Q: The target is a DUF3703 domain-containing protein from Pseudomonadota, or possibly one domain of it: MQPSLSQIYVSSLDQARQHYARGAWTEALRALEWAHIAGQASFPRHAHVHWWMLKAAWRLRDAREVLGQLWRLLLTPLGHLSGRLPRGNTGRAAVNPFRPMPLPADWPVVDAAPRHQG

The starting minibinder is: MNEELAIYDELEKFLLEQLAESKEFFAEIMSKMDPKSPKYYILYYISKAAFKVIYKWIEIIRKLKEKARQ

A model of the two together, with the target as the first chain:
């Protein structure tokens, strides 16, 4: 069964939280890139990913990433209000927050059909 | 060269790039909207508030750079 975007989001966020808890904050950020790509169309998921990126960036003492994530938290409601959410964007400070990006090379084939929650 | 100053230079450059990219993006979005719509006013005022925040961040970095120069 091909995963849904929701399943990718949940799995990637869980991996990021596990990495964060064990002090692997660089790995947490990498997992959050996938969570960002998968979850950015949902406002609460999108904001939640940026919050976790901010937490990991703070632990790494990466000032640029911290400021970038704070800015992206402010941009998130504006992005959803505007309706422009760039496909494949990782959400990291080093990338333009408005520019679409290619999906990761190992990105799975995604089941596009919506699924009802039981 | 002061390592602290180099860090502040990088952060200032980064914030200025974020500001420029964001201003360009929102100007383009809003140019396509009905300027009398409630959505236009909400986007305008929220973006204006966000820009005030990043302008303040840039101001703080510039003050830190001035201090680091001695």
């Amino acid at each position: 069964m091909q995963p849904s975007l929701s399943q990718i989001y949940v799995s990637s966020l869980d991996q990021a939280r596990q990495h964060y808890a064990r002090g692997a904050w660089t790995e947490a950020l990498r997992a959050l890139e996938w969570a960002h790509i998968a979850g950015q169309a949902s406002f609460p998921r999108h904001a939640h990913v940026h919050w976790w990126m901010l937490k990991a960036a703070w632990r790494l003492r990466d000032a640029r990433e911290v400021l970038g994530q704070l800015w992206r938290l402010l941009l998130t409601p504006l992005g959803h209000l505007s309706g422009r959410l760039p496909r494949g964007n990782t959400g990291r400070a080093a990338v333009n927050p408005f520019r679409p990006m290619p999906l990761p090379a190992d990105w799975p084939v995604v089941d596009a059909a919506p699924r009802h929650q039981g | 060269m002061n390592e602290e100053l180099a860090i502040y230079d990088e952060l200032e450059k980064f914030l200025l790039e974020q500001l420029a990219e964001s201003k360009e993006f929102f100007a383009e979005i809003m140019s396509k909207m009905d300027p009398k719509s409630p959505k236009y006013y909400i986007l305008y005022y929220i973006s204006k508030a966000a820009f005030k925040v990043i302008y303040k961040w840039i101001e703080i970095i510039r003050k830190l750079k001035e201090k680091a120069r001695q």

A: All structures and outcomes here are computational, coming from predictions rather than from an assay.

Q: In the binder's first helix, L11 rests on target A63, R64 and L67, F14 on target R64, L67, G68 and A93, and F26 on target L75, L78 and F98. Would L11D+F14W+F26W be worth keeping for predicted binding?

A: No, predicted binding declines sharply, and the mutant cannot be placed on the target with confidence. Aspartate puts a charge where leucine made a nonpolar contact, and the tryptophans may be too bulky, but no single edit can be blamed. The start remains the running best.

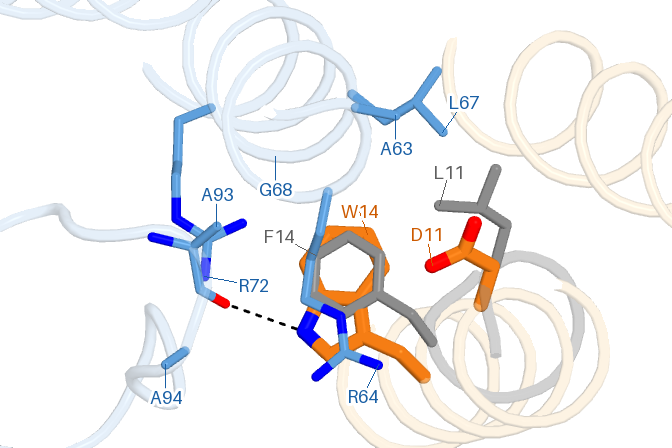
F14W and L11D near target A63, R64, L67, G68 and A93, with old side chains gray, new ones orange and target residues blue. Here and below, any dashes link polar atoms that lie close in one sampled model; the discussion ignores those that don't recur across predictions.

Q: Binder E21 lies against target N96 and F98. In the second helix, L43 touches target L78 and I54 touches target W71. What's the predicted binding outcome of E21Q+L43I+I54L?

A: A large improvement, making this the running best. Q21 and L54 keep the same partners, while I43 shifts to target L81 and S82. Binder F26 loses target F98, and binder W57 loses target L74. Removing a charge beside an aromatic ring may help, as may the reshaped nonpolar side chains, but their shares cannot be separated.

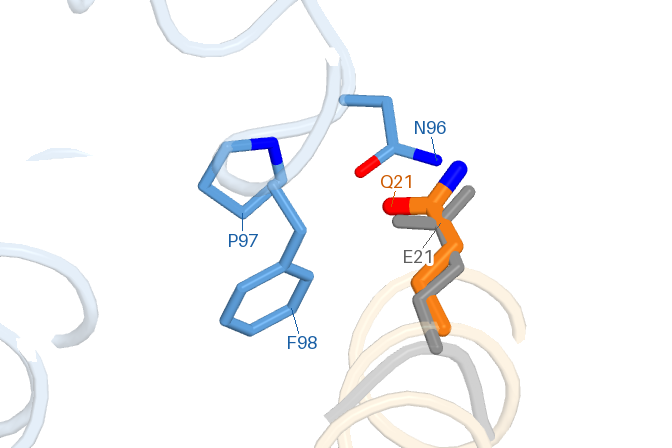
E21Q beside target N96, P97 and F98.

Q: Binder A50, in the second helix, sits against target W71. With A50G, would you expect a stronger or weaker binder?

A: Weaker, in the prediction. Glycine only grazes target W71 and L74, and binder F51 and V53 lose their respective contacts with those residues. Removing the methyl group probably leaves a gap and loosens the helix.

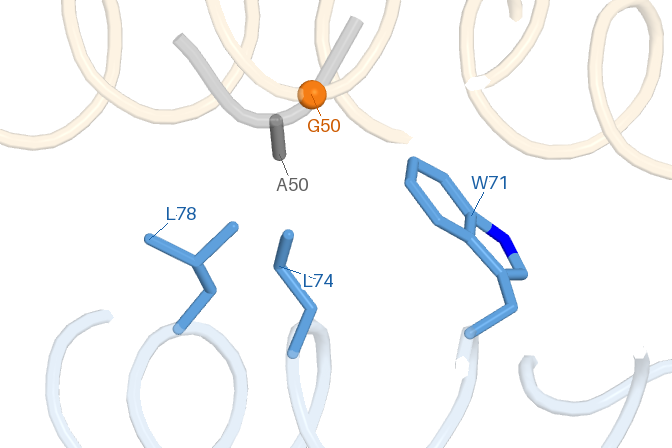
A50G with target W71, L74 and L78.

Q: Tag the predicted binding of A50V, which enlarges that same alanine against target W71: better, worse or tie.

A: Worse, by a wide margin. Valine reaches target W71, L74 and L78, binder I29 gains target S82 as binder I43 loses it, and binder W57 regains target L74. The extra contacts don't explain the drop. Valine branches right beside the backbone, which may be awkward in a tightly packed helix.

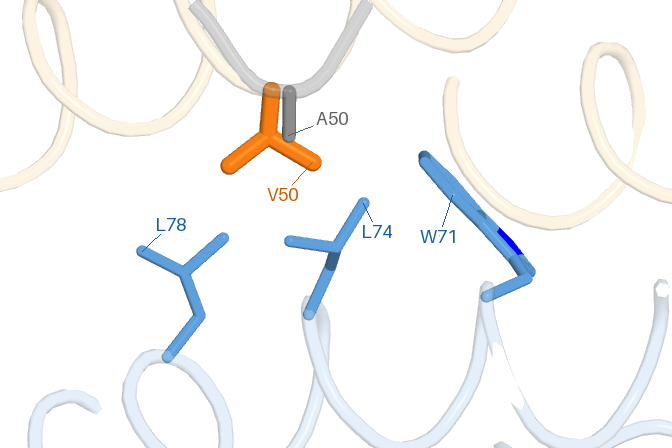
A50V among target W71, L74 and L78.

Q: Binder E3, at the start of the first helix, has no lasting contact with the target. Would E3P be worth adopting?

A: Yes, predicted binding improves, and this mutant becomes the running best. Proline makes no lasting contact either, so the interface offers no explanation. Proline often suits the first turn of a helix and may steady this one.

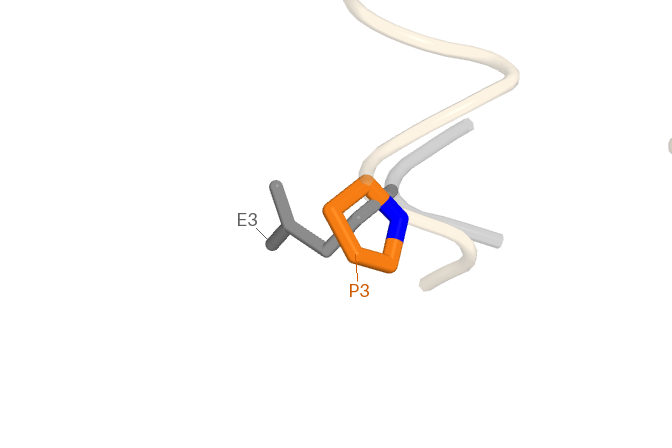
E3P, with no target residue close enough to be drawn.

Q: Binder Q18, in the first helix, leans on target W71 and hydrogen bonds to target R72. What's the computed binding outcome of Q18E?

A: A large reduction, although glutamate stays on W71 and forms a salt bridge with R72. The cost of partly burying a charge beside the tryptophan may exceed what the bridge returns.

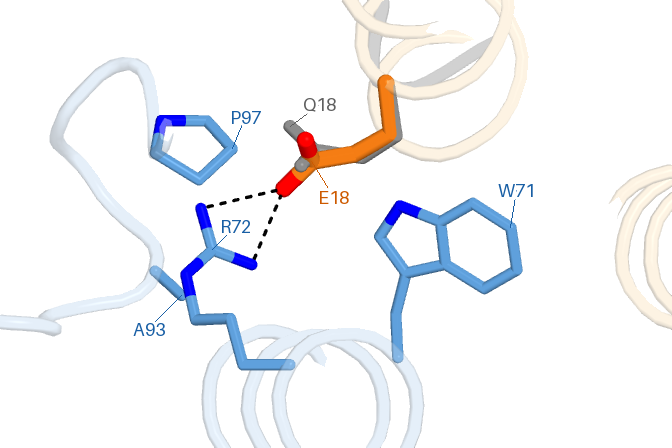
Q18E with target W71, R72, A93 and P97.

Q: Binder E28, late in the first helix, forms a salt bridge with R84 in a target loop. Would you expect E28D to bind more strongly or more weakly?

A: Neither; predicted binding is comparable. The shorter aspartate keeps the bridge, perhaps because the flexible arginine can adjust. The running best retains E28.

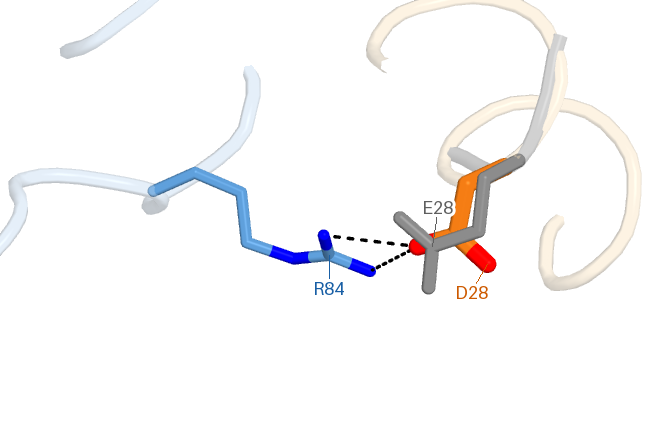
E28D beside target R84.

Q: Binder S22, midway along the first helix, hydrogen bonds to target W71 and touches target F98. Tag S22N as predicted better, worse or tie.

A: Much worse. Asparagine touches both rings but lacks the hydrogen bond. Binder Q18 also loses its bond to target R72, and binder S47 and F51 come away from target L78 and W71, respectively. The space seems fitted to a small hydroxyl, so a larger group may disturb both helices.

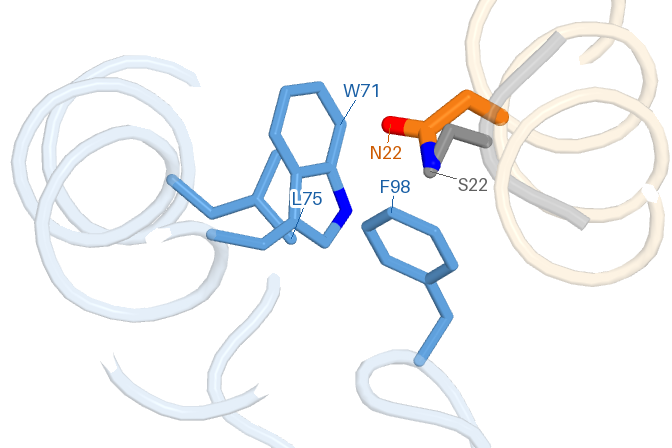
S22N with target W71, L75 and F98.

Q: Returning to binder A50 and its contact with target W71, would A50L be worth keeping?

A: Not especially; predicted binding barely changes, so alanine stays. Leucine touches target W71 and L74, while binder S47, F51 and V53 lose contacts. Size alone therefore cannot explain this position. Alanine and leucine both favor helices more than glycine and valine do, which would fit all the results here.

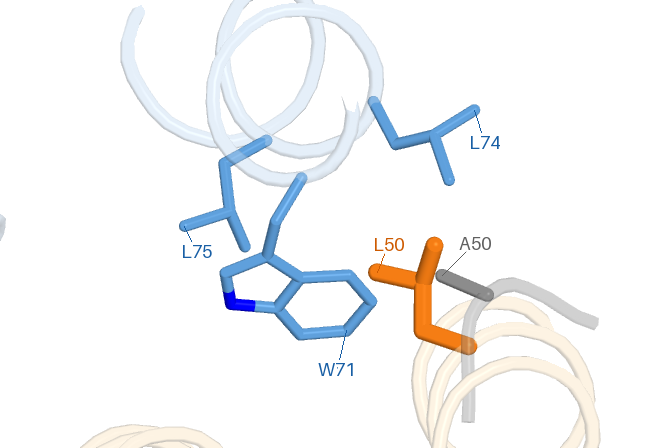
A50L with target W71, L74 and L75.

Q: Binder Q21 touches target N96 and F98, binder E28 pairs with target R84, and binder I42, in the second helix, only brushes target L81. What's the predicted outcome of Q21N+E28Y+I42W?

A: A reduction in binding. N21 keeps only F98, Y28 gives up the salt bridge for a glancing contact, and W42 gets no better hold on L81. Binder Q18 and F51 also lose their links to target R72 and W71, respectively. Any of these losses could contribute.

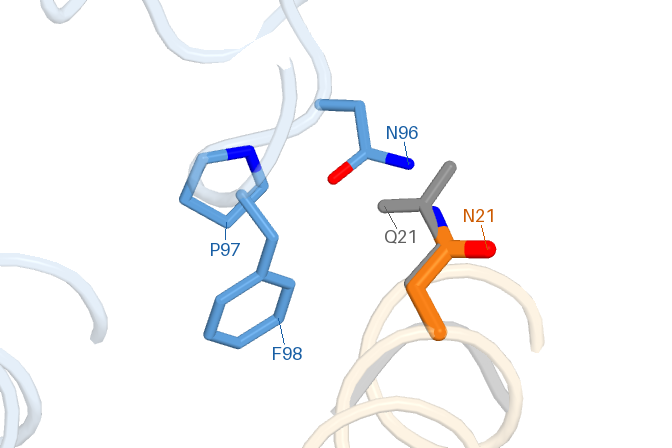
Q21N beside target N96, P97 and F98.

Q: Binder F51, in the second helix, lies against target W71. Does F51K make a stronger or weaker binder in the prediction?

A: Weaker. Lysine finds no stable partner on the target. Binder S22 loses its hydrogen bond to target W71, and binder F26 and I43 slip off target L75 and L81, respectively. The phenyl ring probably supports the surrounding packing in a way a flexible, charged chain cannot.

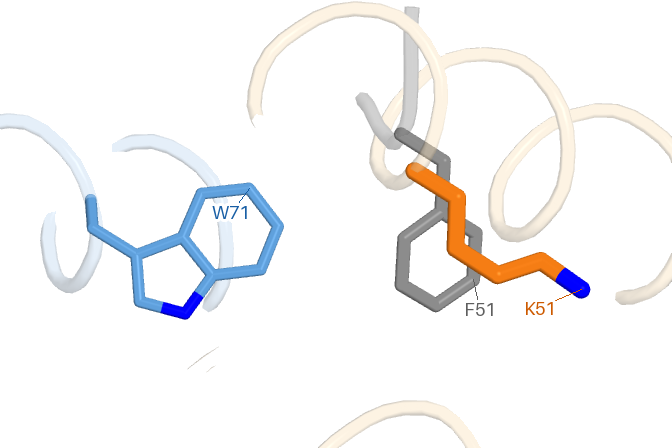
F51K near target W71.

Q: Binder L11 covers target A63, R64 and L67, binder Q21 meets target N96 and F98, and binder F51 meets target W71. Is L11D+Q21Y+F51Q predicted to be better, worse or a tie?

A: Far worse, with no reliable bound arrangement. Polar groups replace nonpolar contacts on both helices, which may be the cause. Both mutants containing L11D fare badly, but neither isolates it.

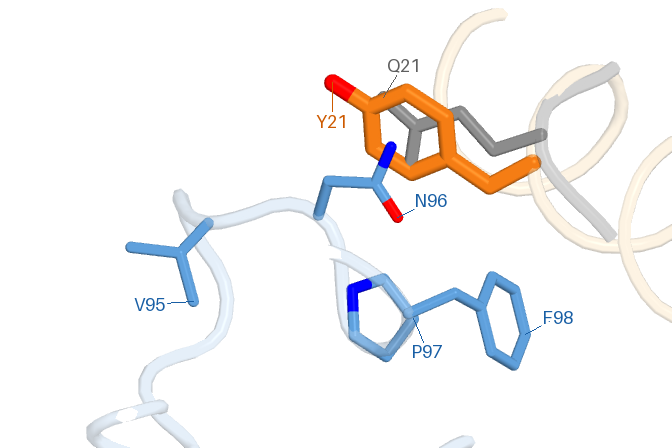
Q21Y with target V95, N96, P97 and F98.

Q: Binder F26 now rests on target L75 and L78, with binder Q21 still on target N96 and F98 and binder F51 on target W71. Would Q21M+F26Y+F51P be worth adopting?

A: No, predicted binding declines steeply. M21 adds target P97, but Y26 keeps only L78 and P51 has no dependable contact. Binder S22 loses its hydrogen bond, and binder I43 takes over from S47 on target L78. A proline in mid-helix is a plausible culprit, unlike one in the first turn, though the other edits may share the blame.

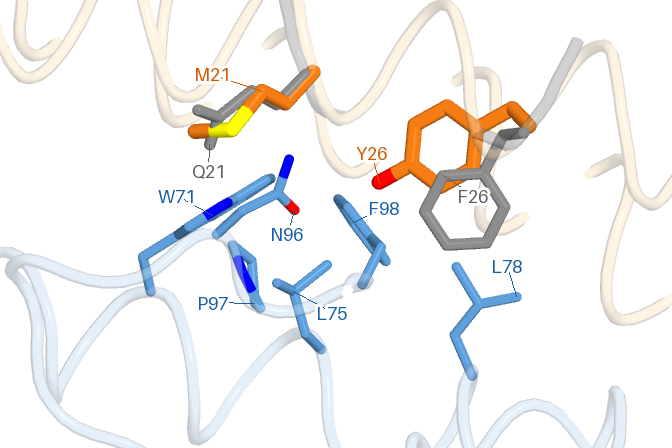
Q21M and F26Y with target W71, L75, L78, N96, P97 and F98.

Q: Back at binder S22, which bonds to target W71 and touches target F98, what's the modelled binding outcome of S22V?

A: A reduction. Valine touches both rings but cannot form the hydrogen bond. Binder F25, V53 and W57 gain contacts, while binder F26 and I29 lose some and Q18 loses its bond to target R72. Both replacements for serine give up the same hydrogen bonds, suggesting that these matter more than added packing.

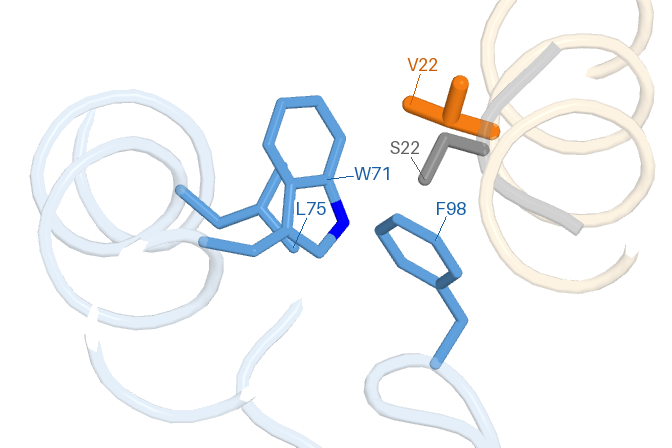
S22V with target W71, L75 and F98.

Q: Binder L15, in the first helix, sits on target L67. Would you expect L15R to be a stronger or weaker binder?

A: Much weaker, as predicted. Arginine still touches L67 and adds a hydrogen bond to its backbone, but binder Q18 loses its bond to target R72 and binder F51 leaves target W71. A long, charged side chain probably fits this nonpolar spot poorly.

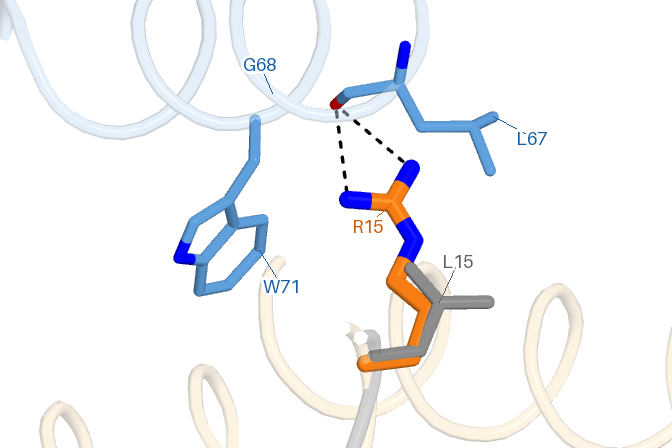
L15R with target L67, G68 and W71.

Q: Binder F14 spans target R64, L67, G68 and A93. Tag the expected binding of F14M: better, worse or tie.

A: Far worse. Methionine keeps R64 and L67 but misses G68 and A93. Binder Q18 loses its bond to target R72, and binder W57 moves from target L67 to L74. Glycine and alanine leave a shallow hollow that a flat ring likely fills better than a thin chain.

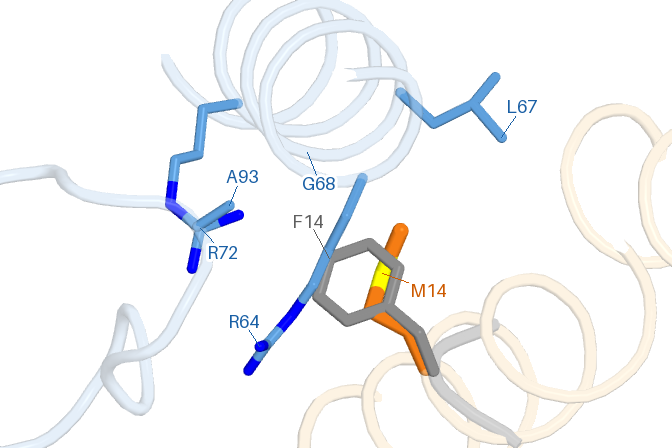
F14M with target R64, L67, G68, R72 and A93.

Q: Besides F14 on that patch, the binder has I29 on target R84 and L54 on target W71. Would F14P+I29N+L54M be worth keeping?

A: No, predicted binding falls heavily, and the complex has no trustworthy arrangement. Proline removes the ring and may break the first helix. That fits the sensitivity of position 14, although the other edits' effects are unknown.

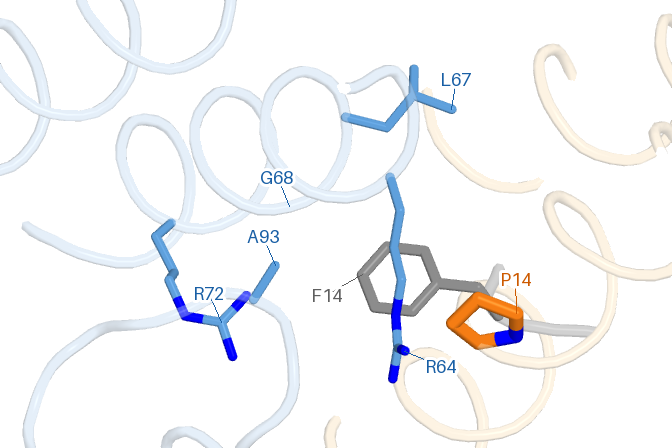
F14P near target R64, L67, G68, R72 and A93.

Q: Binder I46, in the second helix, touches target L78. What's the predicted binding outcome of I46Y?

A: An improvement, so it joins the running best. Tyrosine lies against target P77 and L78 and hydrogen bonds to the backbone of target L74. Binder I43 gains target L78 as binder S47 loses it. The ring probably covers more nonpolar surface while its hydroxyl finds a polar partner.

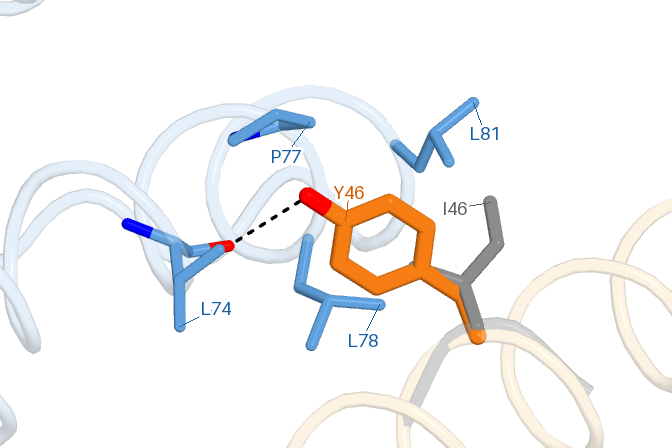
I46Y with target L74, P77, L78 and L81.

Q: Which design is best overall?

A: The one carrying E3P+E21Q+L43I+I46Y+I54L, which has a confidently modelled interface and is predicted to bind far better than the start: MNPELAIYDELEKFLLEQLAQSKEFFAEIMSKMDPKSPKYYIIYYYSKAAFKVLYKWIEIIRKLKEKARQ

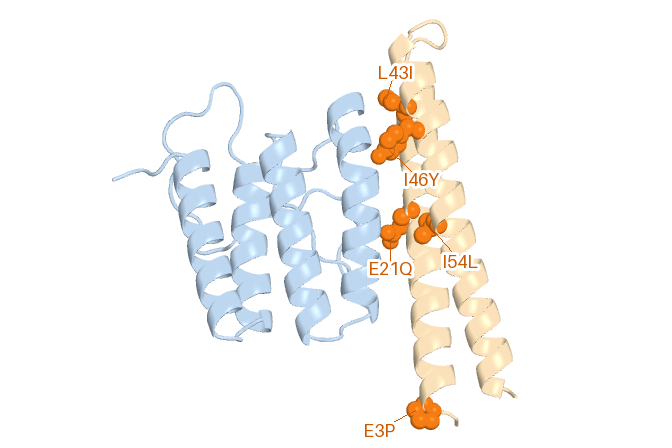
The final complex, with the target pale blue, the binder pale orange and side chains that differ from the start as orange spheres.

Q: What does this target want from a binder?

A: The predictions favor two intact helices covering the nonpolar stretch from target L67 to L81, centered on W71. On the binder's first helix, they favor an aromatic ring at 14, leucine at 15, neutral glutamine at 18 for target R72, and serine at 22 to bond with target W71. The best design also has L11 by target L67, Q21 and F25 on target F98, and F26 on target L75 and L78, though none is tested alone. Either acid at 28 pairs with target R84.

On the second helix, they favor tyrosine at 46, alanine or leucine at 50, and phenylalanine at 51, with nonpolar I43, V53, L54 and W57 completing the surface. Away from the interface, proline suits position 3.

They argue against new charges at 15, 18 and 51, larger side chains at 22, glycine or valine at 50, and probably proline in mid-helix. An added salt bridge, hydrogen bond or packing contact does not by itself improve predicted binding.